Substitutions in a minibinder against Xenopus laevis heme-binding protein 1

The target was heme-binding protein 1 from Xenopus laevis: MFGMIKNSLLGGVENNEGKLVSKGEKDGVAFEEREYEGGKFISTEVSGKPFDEASKEGVLRLLKYVGGSNNKSAGMGMTSPVIINSYPSENDTLQPNVKVLLRIPSQYQADPPVPTDNTIQIEDRESVTLYSTQFGGYAKEADYVSHAAKLRSCLGPDISYHSDYYMCCGYDPPMKPYGRRNEVWFIKNN

The starting design was a 66-residue minibinder: ETEIEKEAKKFAKERLRLAKKYPEKYDFFGFDDDIDVDNDEDIENSEDFQYLYLYYKHYLKQLLNQ

This is the structural model for those sequences.
Amino acid sequence: MFGMIKNSLLGGVENNEGKLVSKGEKDGVAFEEREYEGGKFISTEVSGKPFDEASKEGVLRLLKYVGGSNNKSAGMGMTSPVIINSYPSENDTLQPNVKVLLRIPSQYQADPPVPTDNTIQIEDRESVTLYSTQFGGYAKEADYVSHAAKLRSCLGPDISYHSDYYMCCGYDPPMKPYGRRNEVWFIKNN
Amino acid sequence: ETEIEKEAKKFAKERLRLAKKYPEKYDFFGFDDDIDVDNDEDIENSEDFQYLYLYYKHYLKQLLNQ
Repeated sequence: MFGMIKNSLLGGVENNEGKLVSKGEKDGVAFEEREYEGGKFISTEVSGKPFDEASKEGVLRLLKYVGGSNNKSAGMGMTSPVIINSYPSENDTLQPNVKVLLRIPSQYQADPPVPTDNTIQIEDRESVTLYSTQFGGYAKEADYVSHAAKLRSCLGPDISYHSDYYMCCGYDPPMKPYGRRNEVWFIKNN
Repeated sequence: ETEIEKEAKKFAKERLRLAKKYPEKYDFFGFDDDIDVDNDEDIENSEDFQYLYLYYKHYLKQLLNQ
């Protein structure tokens, strides 16, 4: 079937979800603690738009970079997940500014091509411990906010994590209609 | 224009047309309702097309080891 052929094109992306440390569940909500290895990322900041629009613009910029908008005109493989730093607002929404990140593929980590788009930066990020919860479907701002609230409820007062932001993670390209993986990541305080 | 780019454009256009025909099943980003999907220029100038095209192009390159 035509849809199945297109879905087979969705494999082969380098996955960087981190190493599982532990699992938990509370009130039907499953969550994980993971160690996430540091390394080099490309990132871009988009502001002045609602979360969903800002995220889409940021991803588009990073896709152009991996597609050849760099000093070597190099086409690179994608990595997953796409990571979006989000900033909570008082109105059960996210602030209209994001930082979108993609981990640079392992073969380019030592000497990544330089972006030609001046809105894109290369960041060298440290290893972190994170807490995650997973959900399916096509995620929008409200879905991330809802699952972040569930993750907060699952983590007790003895667990310390950054509360001024969290990461919204998408593992799947926009054309994949089912079996989708989205996550919210809280980053542990040192 | 490479053969991969031609195929990626074809897939992106077909996917966008499918989303307009069956929005409940395939329109997950709220694709722009003002795109005339029967007009190739209108399709190809849209951000929705560019988003799909780049994803298809990347996955086709991976499948073909390019």

All structures and binding effects described here were predicted by computation, and none was measured.

1. Glu14Asp in helix 1 and Asp48Tyr in helix 3 gave a design inferior by the score to the start, which remained the reference (the best design so far). Binder Glu14 had made no consistent contact, whereas Asp48 had formed a salt bridge with target Lys56. Losing that charge pair may have mattered, but the variant could not be placed reliably, and the two effects could not be separated.

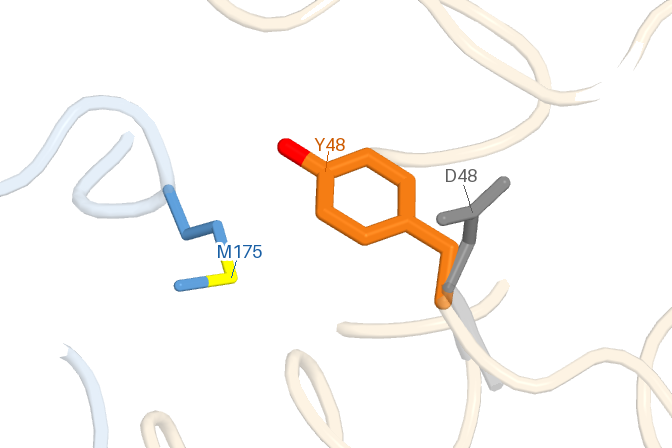
Asp48Tyr is shown with the old binder laid onto the new pose, the old side chain in gray, the new one in orange and target Met175 in blue. Dashes in these pictures mark polar contacts in a single prediction; the discussion ignores those that don't recur across predictions.

2. Tyr55Ile with Tyr56Trp, both in helix 3, was inferior to the reference. Binder Tyr55 had lain against target Val59, Leu63 and the Pro173–Pro174–Met175 loop, and binder Tyr56 against target Lys6 and Met175. A branched side chain beside a bulkier ring may have fitted this nonpolar surface poorly, although no dependable pose emerged to show it.

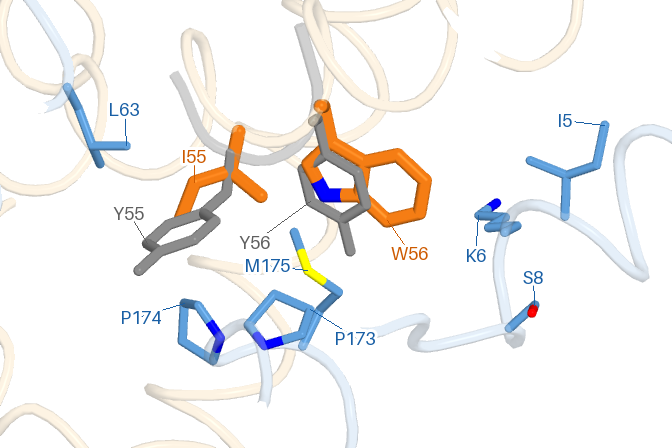
Tyr55Ile and Tyr56Trp are shown with target Lys6, Leu63, Pro174 and Met175.

3. Phe28Pro, in a binder loop, left the score about unchanged and was not kept. Proline rested on target Tyr138 and Pro174 as phenylalanine had, suggesting that this contact did not require an aromatic ring.

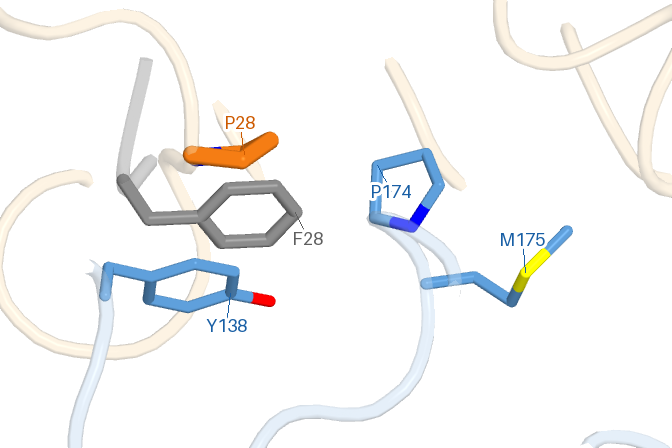
Phe28Pro is shown with target Tyr138, Pro174 and Met175.

4. Combining Leu54Phe and Tyr55Ala in helix 3 produced an inferior design. Binder Leu54 had touched target Leu63 and Lys64, next to the broad patch covered by the tyrosine. The pair added bulk at one position and removed it at the next, but the resulting pose was too uncertain to explain the loss.

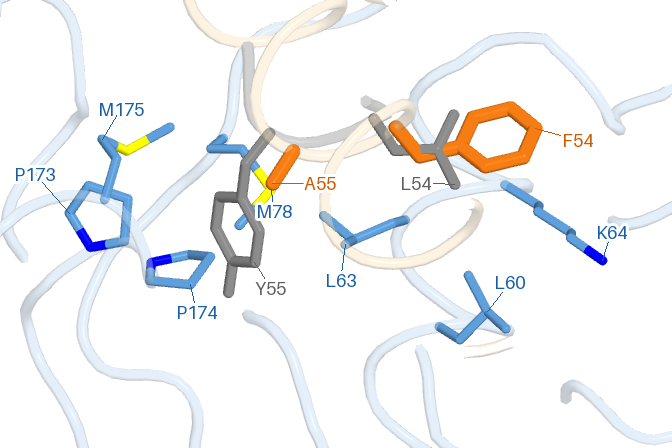
Leu54Phe and Tyr55Ala appear with target Leu63, Lys64, Pro174 and Met175.

5. With Tyr56Asn and His58Gln in helix 3, the design was far superior by the score and became the reference. Binder Asn56 lay against target Pro174 and Met175 and hydrogen-bonded to the latter's backbone, where tyrosine had touched Lys6 and Met175. Binder Gln58 retained the contact with target Met78 but lost histidine's packing against Val66 and its hydrogen bonds to the Leu63 and Met76 backbones. The binder also shifted, bringing its Phe11 onto target Pro174 and Met175 and its Asp27 backbone to target Lys140. The gain may have come from this new seating, and neither substitution could be credited alone.

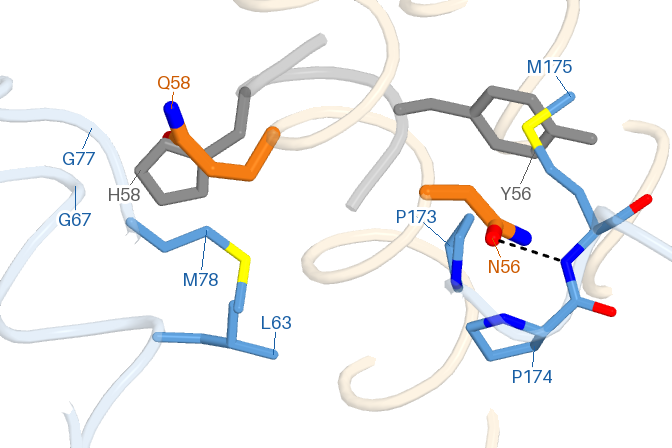
Tyr56Asn and His58Gln appear with target Leu63, Met78, Pro174 and Met175.

6. Gln50Glu, in helix 3, scored about level with the reference and was not carried forward. Glutamate preserved the contact with target Leu60 and added a salt bridge to target Lys64. The cost of drawing both charges away from water may have offset their attraction.

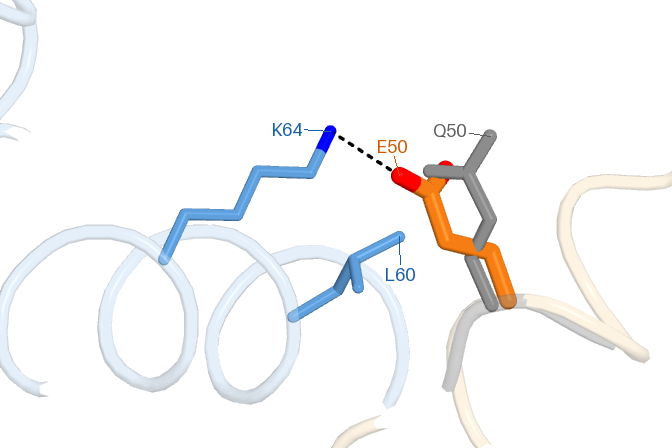
Gln50Glu is shown with target Leu60 and Lys64.

7. The loop substitution Phe29Pro was slightly superior by the score, giving a new reference. Phenylalanine had contacted target Tyr138 and Pro174, with a backbone hydrogen bond to target Lys56. In a shifted pose, proline met target Asp52, Tyr138 and Lys140, while binder Asp27 formed a salt bridge with that same Lys140 and binder Tyr26 reached target Pro177. Proline restricts the backbone and may have favored a loop shape suited to this surface.

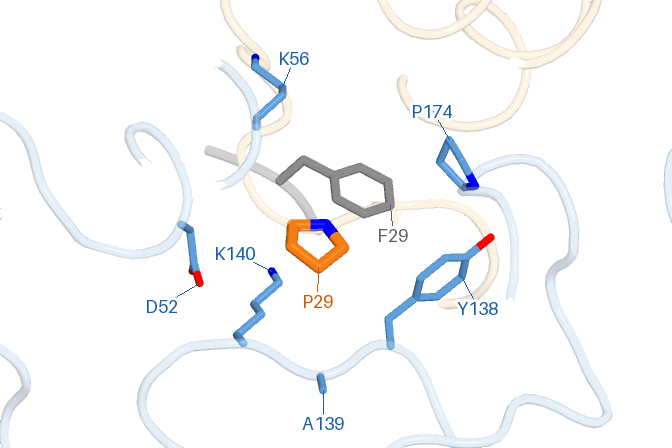
Phe29Pro is shown with target Asp52, Lys56, Tyr138, Lys140 and Pro174.

8. Tyr55Ser together with the reversion Asn56Tyr proved superior, and both were carried forward. Binder Ser55 touched only target Pro174 and Met175, giving up tyrosine's reach to Val59, Leu63, Met78 and Pro173. Binder Tyr56, like asparagine before it, contacted target Met175. Nearby, binder Tyr51 gained target Leu63, and binder Leu52 and Arg15 engaged target Met175. An aromatic ring generally suits methionine, but this comparison alone could not apportion the gain.

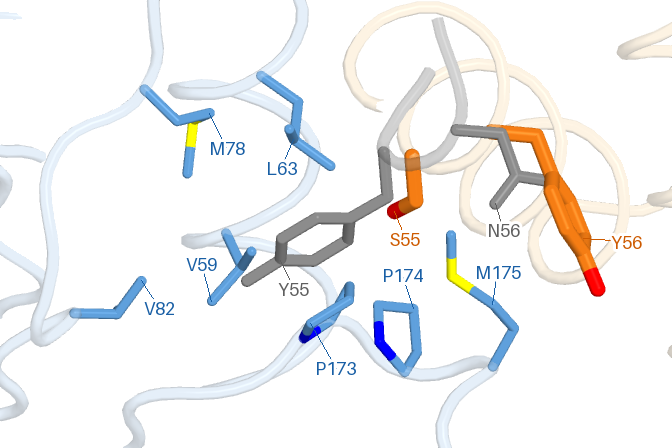
Tyr55Ser and Asn56Tyr appear with target Val59, Leu63, Met78, Pro174 and Met175.

9. Phe28Pro and Gln50Glu together were comparable to the reference by the score and were not retained. Binder Pro28 kept the contact with target Tyr138 and added Pro174, while binder Glu50 again paired with target Lys64. The salt bridge from binder Asp27 to target Lys140 disappeared. The outcome agreed with the earlier neutrality of each substitution alone.

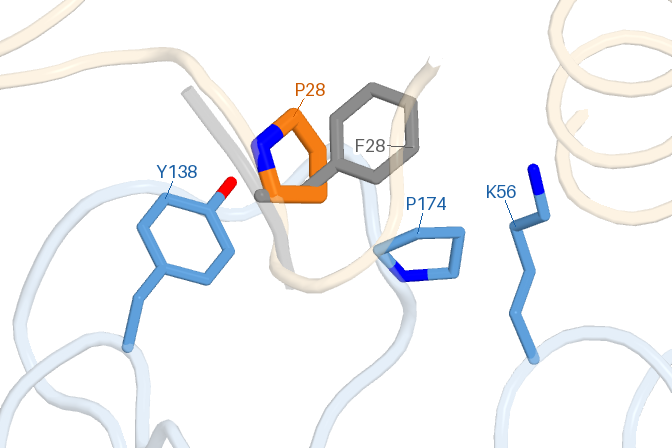
Phe28Pro is shown with target Lys56, Tyr138 and Pro174.

10. Glu47Ile and Leu63Tyr, near opposite ends of helix 3, made little difference to the score, so the reference stood. Binder Glu47 had paired with target Lys56 and touched Leu60, but had also sat near the like-charged Glu57. Isoleucine only grazed the surface, presumably removing an attraction and a repulsion together. Binder Tyr63 settled against target Ser8 and Leu9, where leucine had made only marginal contact, without a net benefit.

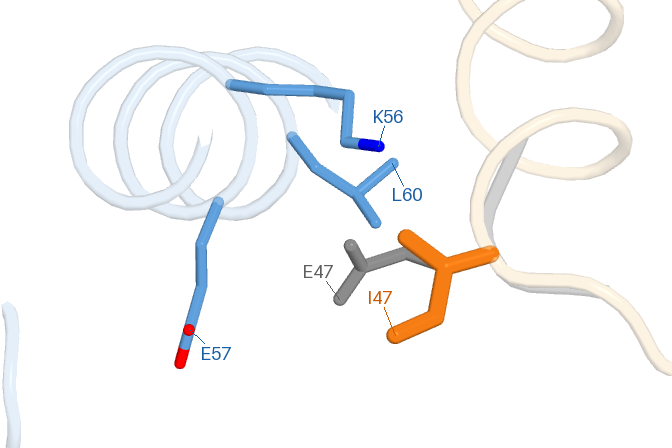
Glu47Ile is shown with target Lys56, Glu57 and Leu60.

11. Ser55Glu was far inferior to the reference. Serine had contacted target Pro174 and Met175, whereas glutamate lay against target Leu63 and Pro174, and binder Arg15 lost its hold on target Met175. The likely cost was placing a carboxylate among nonpolar side chains that could not replace its surrounding water.

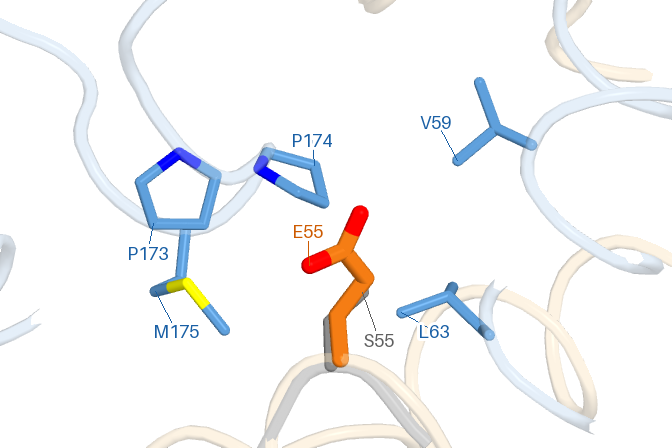
Ser55Glu appears with target Val59, Leu63, Pro174 and Met175.

12. Pro29Glu yielded a design far inferior by the score. Glutamate formed a salt bridge with target Arg180 but abandoned proline's contacts with target Asp52, Tyr138 and Lys140. Binder Arg15 also lost target Met175, and binder Glu47 its salt bridge to target Lys56. The new charge pair apparently could not compensate for the disturbed fit.

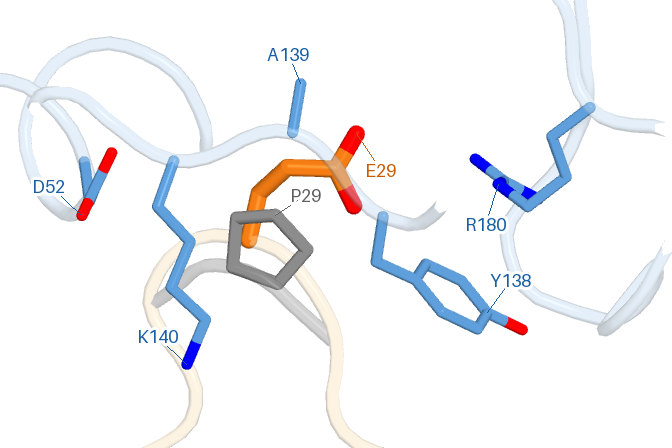
Pro29Glu appears with target Asp52, Tyr138, Lys140 and Arg180.

13. By the score, Phe28Val was far inferior. Phenylalanine had rested on target Tyr138, whereas valine merely brushed target Lys56, and the neighboring binder Pro29 lost target Asp52. Because proline had been tolerated here, smaller size alone was an unlikely cause. More plausibly, the β-branched valine favored a loop shape that took it away from target Tyr138.

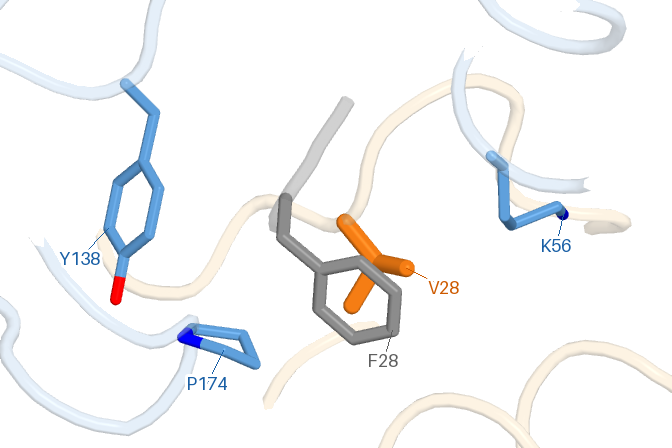
Phe28Val is shown with target Lys56, Tyr138 and Pro174.

14. The Gln58Met design was inferior to the reference. Binder Gln58 had hydrogen-bonded to the backbone of target Met76 while touching Met78. Methionine contacted target Gly77 and Met78 but had no side-chain donor, so the missing hydrogen bond was a plausible cause. Histidine had also made such a bond in the starting pose, suggesting that the fit of the donor mattered too.

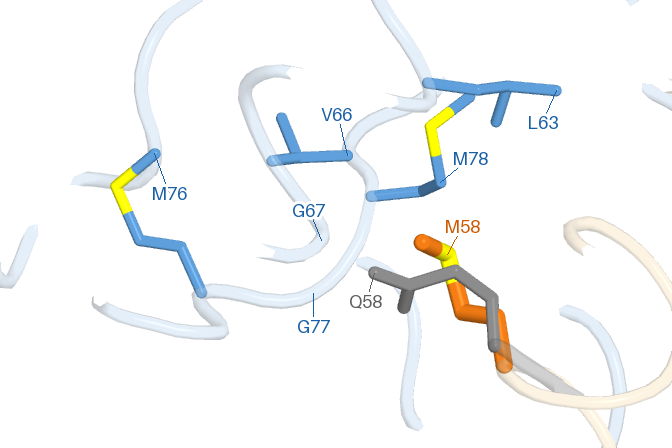
Gln58Met is shown with target Met76, Gly77 and Met78.

15. Asp48Glu with Tyr59Arg, both in helix 3, was far inferior by the score. Binder Glu48 preserved the salt bridge to target Lys56. Binder Arg59 kept target Leu9 and exchanged Met175 for Val13, Pro173 and a hydrogen bond to the Gly11 backbone. Elsewhere, binder Asp27 and Glu47 lost their salt bridges. Either a charge on a nonpolar patch or the longer acidic side chain could have unsettled the interface.

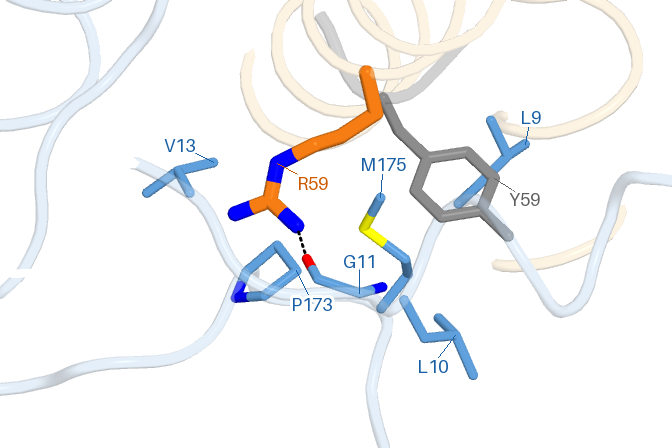
Tyr59Arg appears with target Leu9, Gly11, Val13, Pro173 and Met175.

16. Glu47Gln and Gln62Thr, in helix 3, scored on a par with the reference and were not adopted. Binder Gln47 stayed against target Leu60 while shedding both the attraction to Lys56 and the repulsion from Glu57, which may have cancelled. Binder Thr62 only skimmed target Ser8, Gly11 and Gly12, suggesting that glutamine's contact with target Val13 was dispensable.

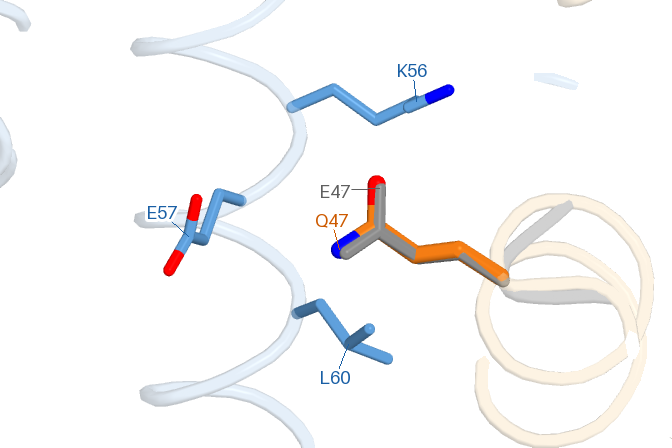
Glu47Gln is shown with target Lys56, Glu57 and Leu60.

17. The reversion Ser55Tyr was about equivalent by the score, leaving the reference unchanged. Tyrosine added target Val59, Leu63, Met78 and Pro173 to serine's contacts, but binder Tyr51 lost target Leu63 and binder Leu52 lost target Met175, apparently an even trade. Since this variant differed from design 7 only by Asn56Tyr, the gain in design 8 probably came mainly from restoring binder Tyr56.

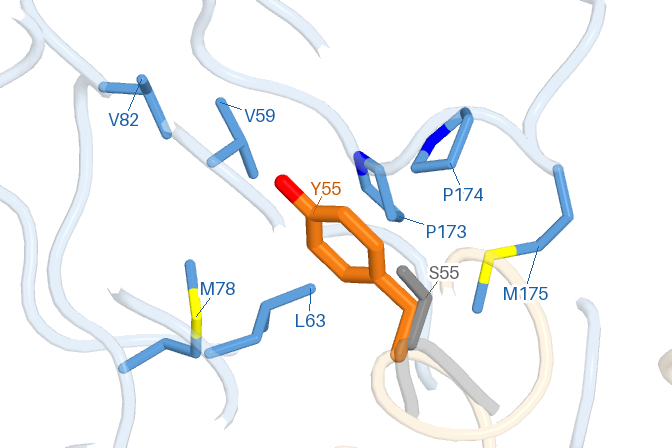
Ser55Tyr appears with target Val59, Leu63, Met78, Pro173, Pro174 and Met175.

Design 8 was the best overall, far superior to the start by the score and with a confidently predicted interface. It differed from the start by Phe29Pro, Tyr55Ser and His58Gln.

Its sequence was: ETEIEKEAKKFAKERLRLAKKYPEKYDFPGFDDDIDVDNDEDIENSEDFQYLYLSYKQYLKQLLNQ

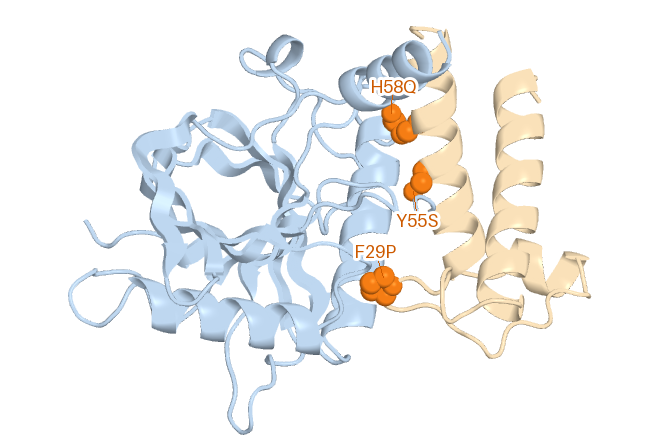
The final complex is shown with the target in pale blue, the binder in pale orange and the side chains that differ from the start as orange spheres.

The predictions favored a binder whose helix 3 covered the target's nonpolar surface around Leu63, Pro174 and Met175 with aromatic and aliphatic side chains, here Tyr51, Leu52, Leu54, Tyr56 and Tyr59. Binder position 55 accepted serine or tyrosine. Polar contacts bordered this patch, with binder Gln58 and Arg15 bonding to the target backbone and binder Asp48 and Asp27 pairing with target Lys56 and Lys140, respectively. In the binder loop, the preference was for phenylalanine or proline at position 28 and, slightly, for proline over phenylalanine at 29, both against target Tyr138. Binder positions 47, 50, 62 and 63 tolerated the substitutions tried.

The predictions disfavored glutamate at binder positions 29 and 55, valine at 28 and methionine at 58. Tyr55Ile, Tyr55Ala, Tyr59Arg and the replacements of Asp48 were inferior only as members of pairs, so the case against each was weaker. Overall, predicted binding was better served by preserving the loop's fit and keeping charge off the nonpolar patch than by adding salt bridges.